# Nanobody mutations against a LytTR family DNA-binding domain

The target is a LytTR family DNA-binding domain-containing protein from Lactobacillus.

Target sequence: MIPVKYQDIYSLEVASRETNIYTENQQFSYHDRLSNMKANLPNYFIEASRSAIFNFNYIDHLELLDNWLIDVVLTNNYRIQISRRNIRNLKERLGI

Starting nanobody (both chains are numbered sequentially): QVQLQESGGGLVQAGGSLRLSCAVSGSGLIIIREDWYRQAPGKQRELVASLRRSGGPNYADSVKGRFTITRDNAKNTVYLQMNSLKPEDTAVYYCHAFVAPSPDSFIIKMYWGQGTQVTVSS

Predicted structure:
Amino acid sequence: MIPVKYQDIYSLEVASRETNIYTENQQFSYHDRLSNMKANLPNYFIEASRSAIFNFNYIDHLELLDNWLIDVVLTNNYRIQISRRNIRNLKERLGI
Amino acid sequence: QVQLQESGGGLVQAGGSLRLSCAVSGSGLIIIREDWYRQAPGKQRELVASLRRSGGPNYADSVKGRFTITRDNAKNTVYLQMNSLKPEDTAVYYCHAFVAPSPDSFIIKMYWGQGTQVTVSS
Repeated sequence: MIPVKYQDIYSLEVASRETNIYTENQQFSYHDRLSNMKANLPNYFIEASRSAIFNFNYIDHLELLDNWLIDVVLTNNYRIQISRRNIRNLKERLGI
Repeated sequence: QVQLQESGGGLVQAGGSLRLSCAVSGSGLIIIREDWYRQAPGKQRELVASLRRSGGPNYADSVKGRFTITRDNAKNTVYLQMNSLKPEDTAVYYCHAFVAPSPDSFIIKMYWGQGTQVTVSS
């Protein structure tokens, strides 16, 4: 059982063989791989890369970068880089 | 400064109808996508309907055939027509949008409205 409600999670990131879970003001390490956790995440979570997943509800803005890349900035000011292979899926999920 | 303002919520008997409005304030904006979400007490916020800048509307299965999302570009307002309302439609309804300040902007910002309560009595 993860130590926080899914709805309070801003992002999840790989940390060795664990997953870092970020909320508005806190960071937790959870002993499971991000790849295993993906199947149980609610549908408002979006894969940014093999190493990062973020919560749609906490997007502040998108920054459109050179080479058609996109960064997502969350309301807690964390920046999530979207891998090139995930750009299409991101656009489809956000309807942009 | 962009703001989304919902209106049109209220109390209605099952089988009834309501029309929600979401007015977007601001000038020179490019609306990329507009949505209605809802959240019942103790439940996750869920997508109800979406309207993209290009393409047709999309709906959650639970509301398909009963709800219609439309846009009045002259008023910069999106509507959610809710027909055949059921008690399970009771929730706070939120307007949501992705907005760019201009066609050439490198920034696309996400906005939420404050919400409007819809209560459907049996």

All structures and outcomes below come from a computational model, so they are plausible predictions that no measurement has confirmed.

## Round 1: I108F

I108F, in the binder's CDR3, is predicted to bind far worse than the starting design. The original isoleucine forms a backbone-to-backbone hydrogen bond with target L62 and rests against L62 and L64, both in a strand. With phenylalanine, the model finds no reliable binding arrangement. The ring is also hydrophobic, but it may be too bulky for the space beside these leucines.

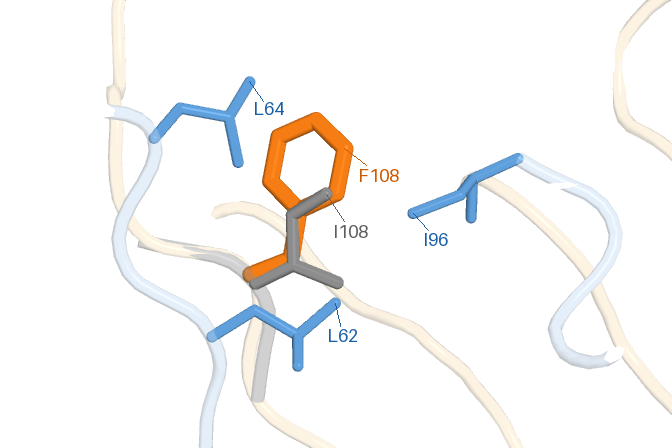
I108F beside target L62, L64 and I96, with the old side chain in gray, the new one in orange and target residues in blue. Here and below, any dashes link polar atoms that lie close in one sampled model; the discussion ignores those that don't recur across predictions.

## Round 2: I107Y

At the neighboring CDR3 position, I107Y comes out far behind in the prediction. The binder's I107 lies against target H61 and E63, on the opposite face of the strand from the leucines. The tyrosine variant cannot be placed with confidence, so no new contacts are available to explain the loss. The starting design remains the baseline.

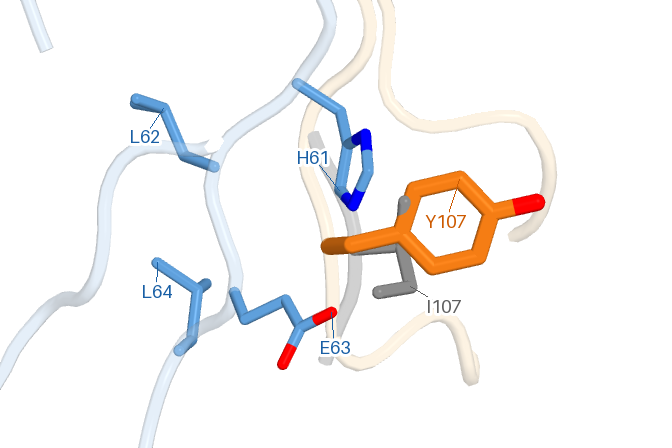
I107Y with target H61, L62, E63 and L64.

## Round 3: I108G

The binder carrying I108G is predicted to bind much worse. Glycine removes the side chain that meets target L62 and L64 and makes the backbone more flexible, and no dependable complex emerges. Together with round 1, this suggests that the site needs a hydrophobic side chain of a particular size.

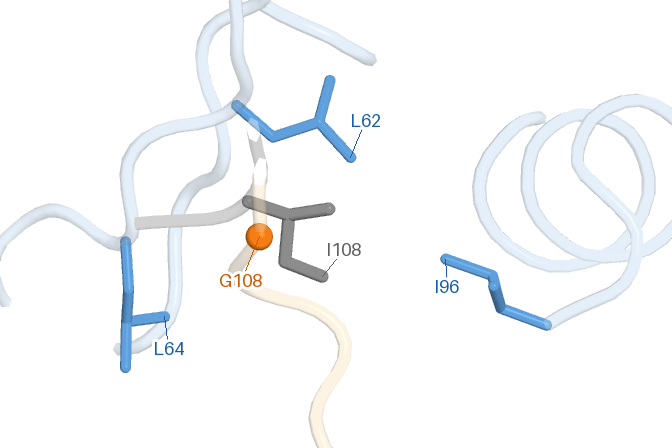
I108G near target L62, L64 and I96.

## Round 4: I32R/F106L

I32R/F106L, which alters both CDR1 and CDR3, comes out behind the baseline in the prediction. The binder's I32 sits against I96, the target's last residue, whereas arginine only grazes target G95. Binder R33 also loses its packing against G95. Leucine at 106 preserves both the backbone hydrogen bond and the packing that phenylalanine makes with target L64. The contacts point toward position 32, but the two mutations are not separated.

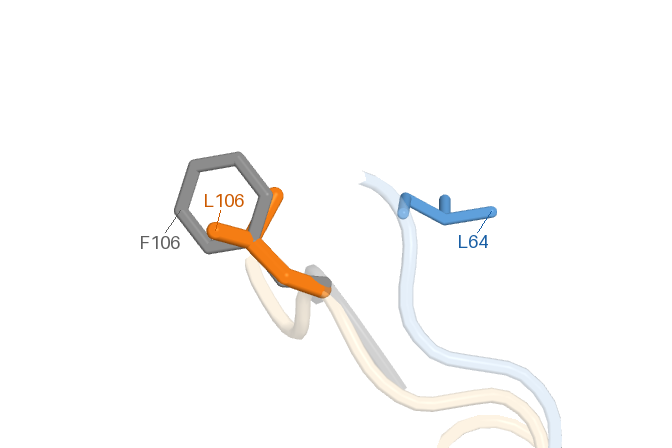
F106L next to target L64.

## Round 5: I32V

On its own, I32V is predicted to bind worse. Valine still touches target I96, so the contacts show no obvious cause. Being one carbon smaller than isoleucine, it may bury less of that hydrophobic side chain.

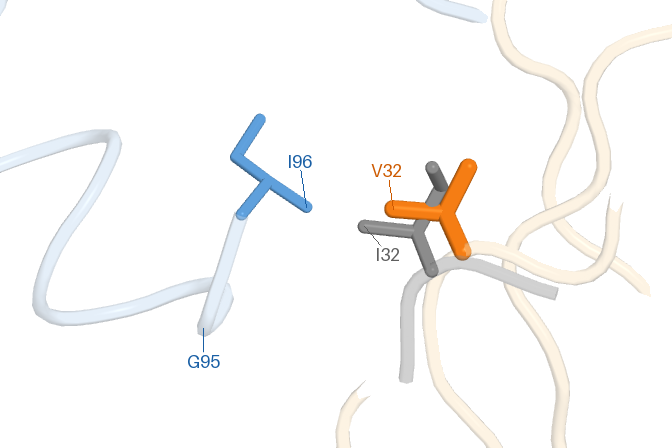
I32V with target G95 and I96.

## Round 6: I32E/I107S

The prediction also puts I32E/I107S behind the baseline. Glutamate at binder position 32 trades the packing against target I96 for a marginal touch on G95 and I96. Serine at 107 gives up target H61 and E63 and instead hydrogen-bonds to the L62 backbone. Elsewhere, binder Q44 gains a hydrogen bond to target Y44, and binder F98 reaches target I96. These gains apparently do not repay the lost packing, though neither mutation can be blamed individually.

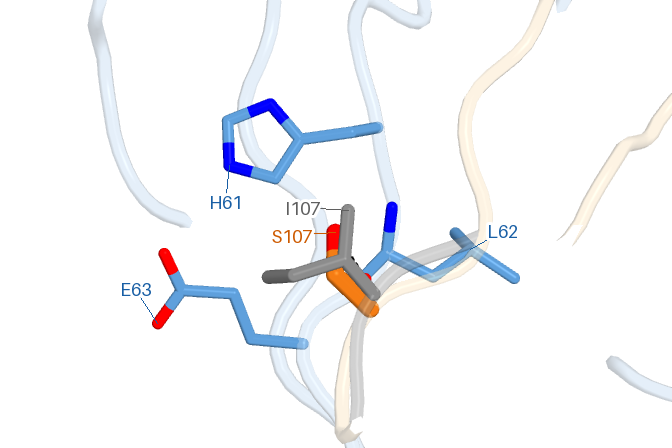
I107S alongside target H61, L62 and E63.

## Round 7: K109R

K109R, in CDR3, is predicted to bind better and becomes the new baseline. Like lysine, arginine forms a salt bridge with target D60 and lies against H61. Binder F98 gains contact with target I96, while binder M110 loses contact with target N57. Since the partners of position 109 are unchanged, the reason is uncertain. Arginine's flat guanidinium group may pair more effectively with the aspartate and sit better against the histidine ring.

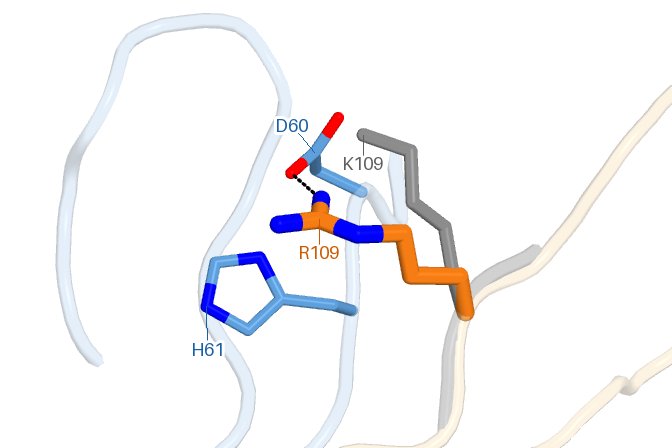
K109R with target D60 and H61.

## Round 8: F106G/M110F

Added to K109R, F106G/M110F comes out ahead in the prediction, and both mutations are carried forward. In the round 7 baseline, binder F106 contributes only its backbone hydrogen bond with target L64, which glycine retains. Phenylalanine at 110 keeps methionine's backbone bond with target D60 and its packing against F56 and I59, and it also reaches L62 and L94.

The ring thus spans a hydrophobic patch assembled from loop, strand and helix. That is a plausible source of the gain, although the pair is tested together. The improvement comes despite binder I32, R33 and I107 losing their packing against target I96, G95 and E63, respectively.

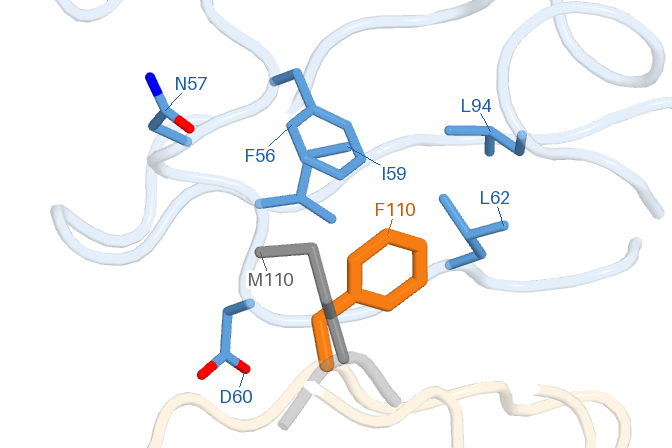
M110F among target F56, N57, I59, D60, L62 and L94.

## Round 9: F110P

Against this new baseline, F110P is predicted to bind far worse. Proline has no amide hydrogen to donate, and the backbone bond with target D60 disappears. Of the hydrophobic patch, it touches only I59. The contacts of binder I32, R33 and I107 that vanished in round 8 return, which suggests that they matter less than the anchoring at position 110.

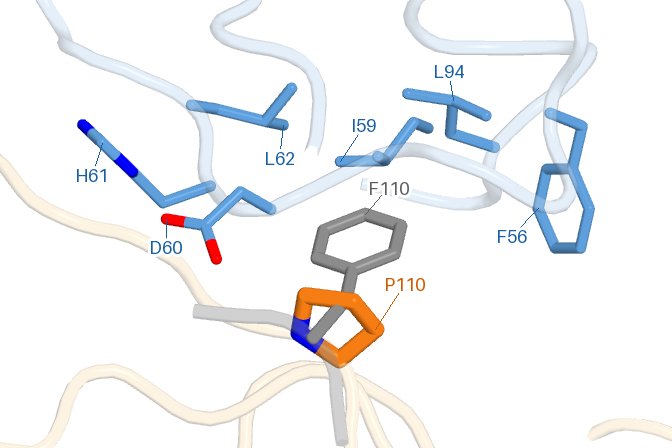
F110P with target F56, I59, D60, H61, L62 and L94.

## Round 10: R109K/F110D

R109K/F110D falls far behind in the prediction. The model yields no trustworthy complex, so the baseline's salt bridge and aromatic packing cannot be traced in the variant. Aspartate would bring a negative charge into the target's hydrophobic patch, close to the acidic D60. It is the likelier cause, because lysine at 109 supports a bound arrangement in the starting design.

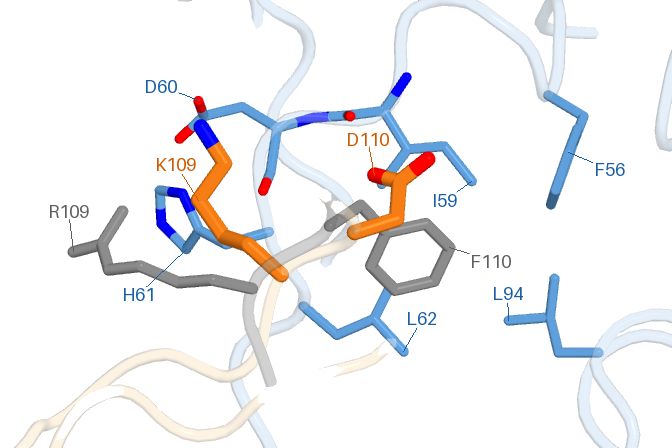
R109K/F110D laid onto the earlier design's pose, with target F56, I59, D60, H61, L62 and L94.

## Round 11: I108T/R109K

A large drop in predicted binding also follows I108T/R109K, again without a reliable placement on the target. Threonine is branched like isoleucine, but it is smaller and would present a hydroxyl to target L62 and L64. The sensitivity of binder position 108 in earlier rounds makes it the main suspect, though undoing the favorable K109R probably contributes.

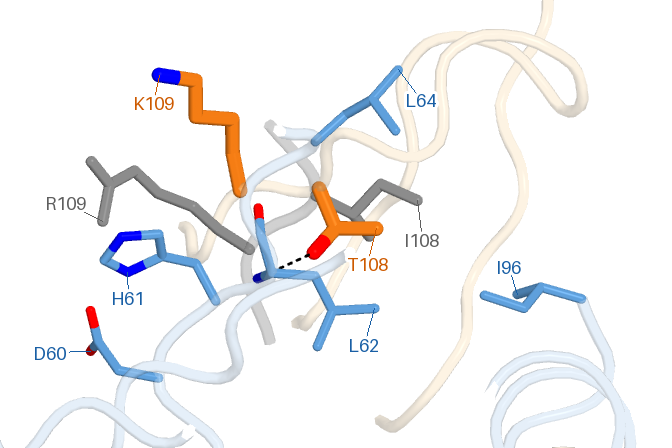
I108T/R109K near target D60, H61, L62, L64 and I96.

## Round 12: I107R

I107R is predicted to bind much worse than the baseline. Arginine keeps isoleucine's contact with target H61 and adds a salt bridge with E63, while binder R52 gains a hydrogen bond to the target's G95 backbone. These contacts do not explain the result. One possibility is that isoleucine, whose branched side chain favors strand geometry, holds CDR3 in shape better than tyrosine, serine or arginine.

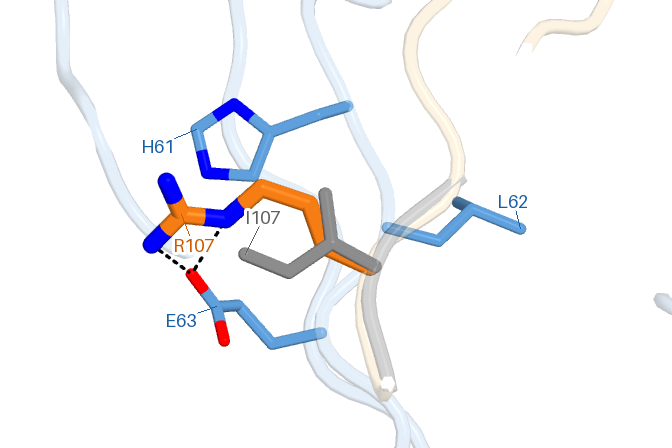
I107R facing target H61, L62 and E63.

## Round 13: F110I

With F110I, the design comes out far behind in the prediction. Isoleucine keeps the backbone bond with target D60 and the contact with I59, but no longer meets F56, L62 or L94. Binder H96 also loses target F56, while binder I32 and I107 regain target I96 and E63. Hydrophobicity alone seems insufficient here, since isoleucine lacks the reach of phenylalanine or methionine.

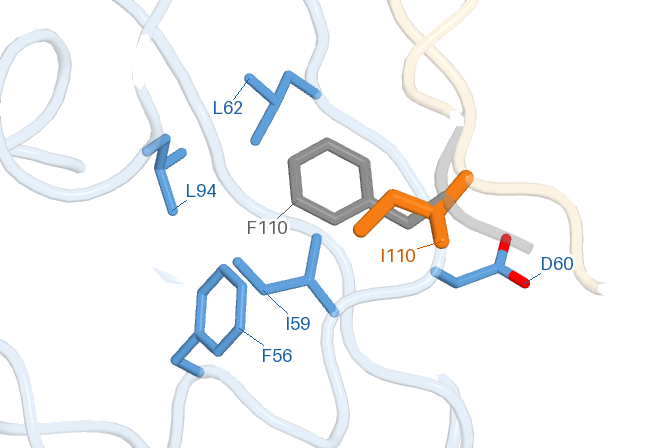
F110I with target F56, I59, D60, L62 and L94.

## Round 14: G106R/F110Y

The double mutation G106R/F110Y is predicted to bind far worse. Arginine at 106 keeps the backbone pairing with target L64, adds another hydrogen bond to that backbone and forms a salt bridge with D66. Tyrosine at 110 holds on to target D60, I59 and L94 but loses F56 and L62. Binder H96 and F98 also lose target F56, and binder I108 loses its packing against L62. The added hydroxyl may fit poorly in the nonpolar patch and shift its neighbors, but a cost from arginine cannot be excluded.

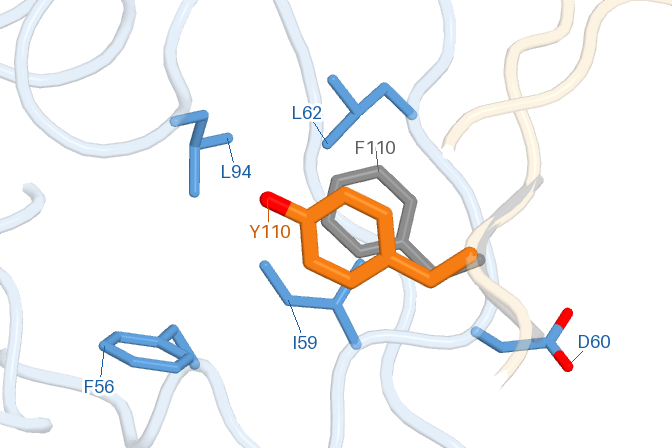
F110Y among target F56, I59, D60, L62 and L94.

## Round 15: G106M

G106M comes out about level with the baseline in the prediction, so glycine stays. Methionine keeps the backbone hydrogen bond with target L64 and adds side-chain packing against it, without evident benefit. Binder position 106 therefore seems to contribute mainly through its backbone.

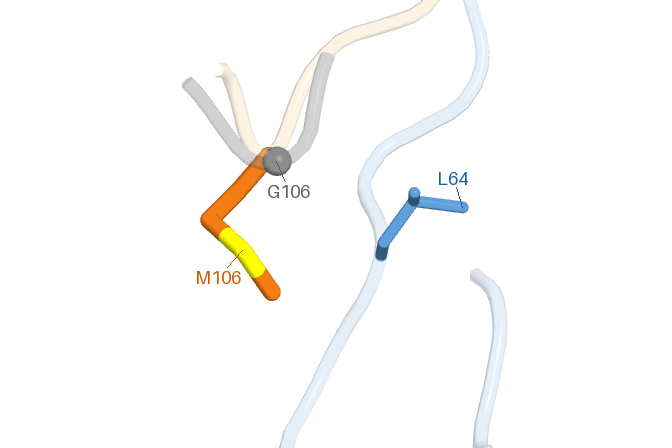
G106M beside target L64.

## Round 16: F110H

For F110H, predicted binding is far worse, and the model cannot settle on a convincing complex. Histidine offers a flat ring, but one that is smaller and more polar than phenylalanine's. Burying its nitrogens among target F56, I59, L62 and L94 is probably costly, consistent with the other polar residues tried at this position.

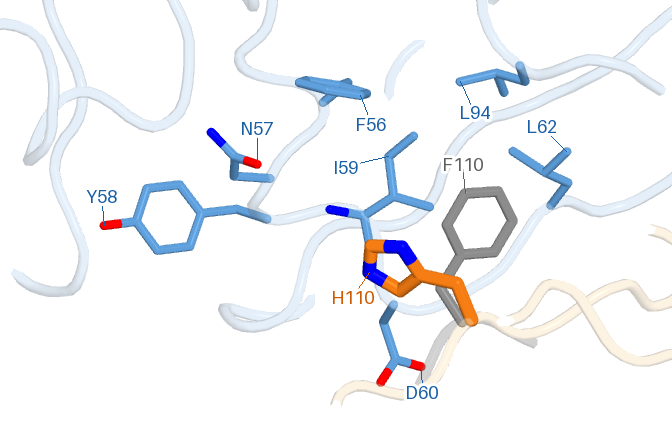
F110H with target F56, N57, Y58, I59, D60, L62 and L94.

## Round 17: I108M

I108M lands far behind the baseline in the prediction. Methionine reproduces isoleucine's backbone bond with target L62 and its packing against L62 and L64, but the surroundings change. Binder H96 loses target F56, and binder F98 leaves target F56 and L94 and touches L62 instead. The longer, more flexible side chain may disturb how CDR3 seats on the patch, suggesting that isoleucine's shape matters as well as its hydrophobicity.

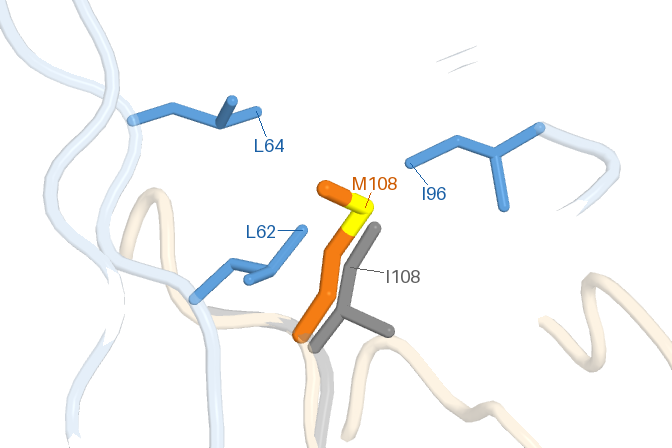
I108M near target L62, L64 and I96.

## Round 18: F98L

F98L, also in CDR3, is predicted to bind better and is kept. The phenylalanine rests against target F56, L94 and I96, whereas leucine only brushes L94 and I96. The reduced contact does not account for the gain. A smaller residue may relieve crowding near binder F110, which uses the same patch, but this is conjecture.

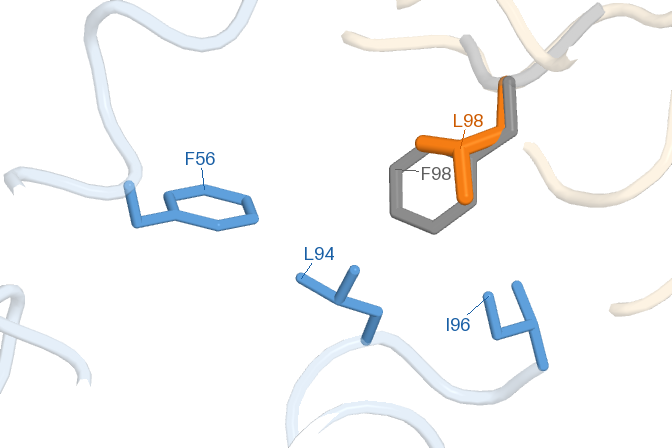
F98L with target F56, L94 and I96.

## The final design

The best design is that of round 18, combining F98L/F106G/K109R/M110F. It is predicted to bind far better than the starting design, and its interface is modelled with confidence.

Final sequence: QVQLQESGGGLVQAGGSLRLSCAVSGSGLIIIREDWYRQAPGKQRELVASLRRSGGPNYADSVKGRFTITRDNAKNTVYLQMNSLKPEDTAVYYCHALVAPSPDSGIIRFYWGQGTQVTVSS

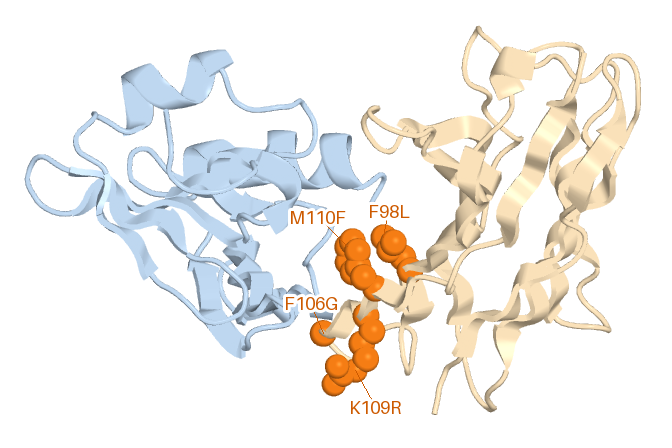
The whole final complex, with the target in pale blue, the binder in pale orange and the side chains that differ from the start as orange spheres.

## What this target wants from a binder

The predictions favor a CDR3 that runs along the target's strand, with backbone hydrogen bonds from binder positions 106, 108 and 110 to target L64, L62 and D60. On the hydrophobic face, they favor isoleucine at 108 against target L62 and L64, and phenylalanine at 110 across F56, I59, L62 and L94. Binder Y37, H96 and W112 also surround target F56. Further support comes from hydrogen bonds of binder R33 and W112 to the target's L94 and N57 backbones, and from binder Q44 against target Y44.

On the strand's other face, arginine is preferred at binder position 109, pairing with target D60, and isoleucine at 107, against H61. Glycine and methionine serve about equally at 106, and leucine is preferred to phenylalanine at 98 when F110 is present. No variant replacing binder I32 improves the prediction, although that residue is not among the final design's main contacts.

The predictions disfavor proline, shorter side chains and polar or charged groups at 110, and every replacement tried at 107 and 108. Extra salt bridges to target E63 or D66 appear only in designs predicted to bind far worse. A close hydrophobic fit on an intact backbone pairing appears to matter more than added contacts at the edges.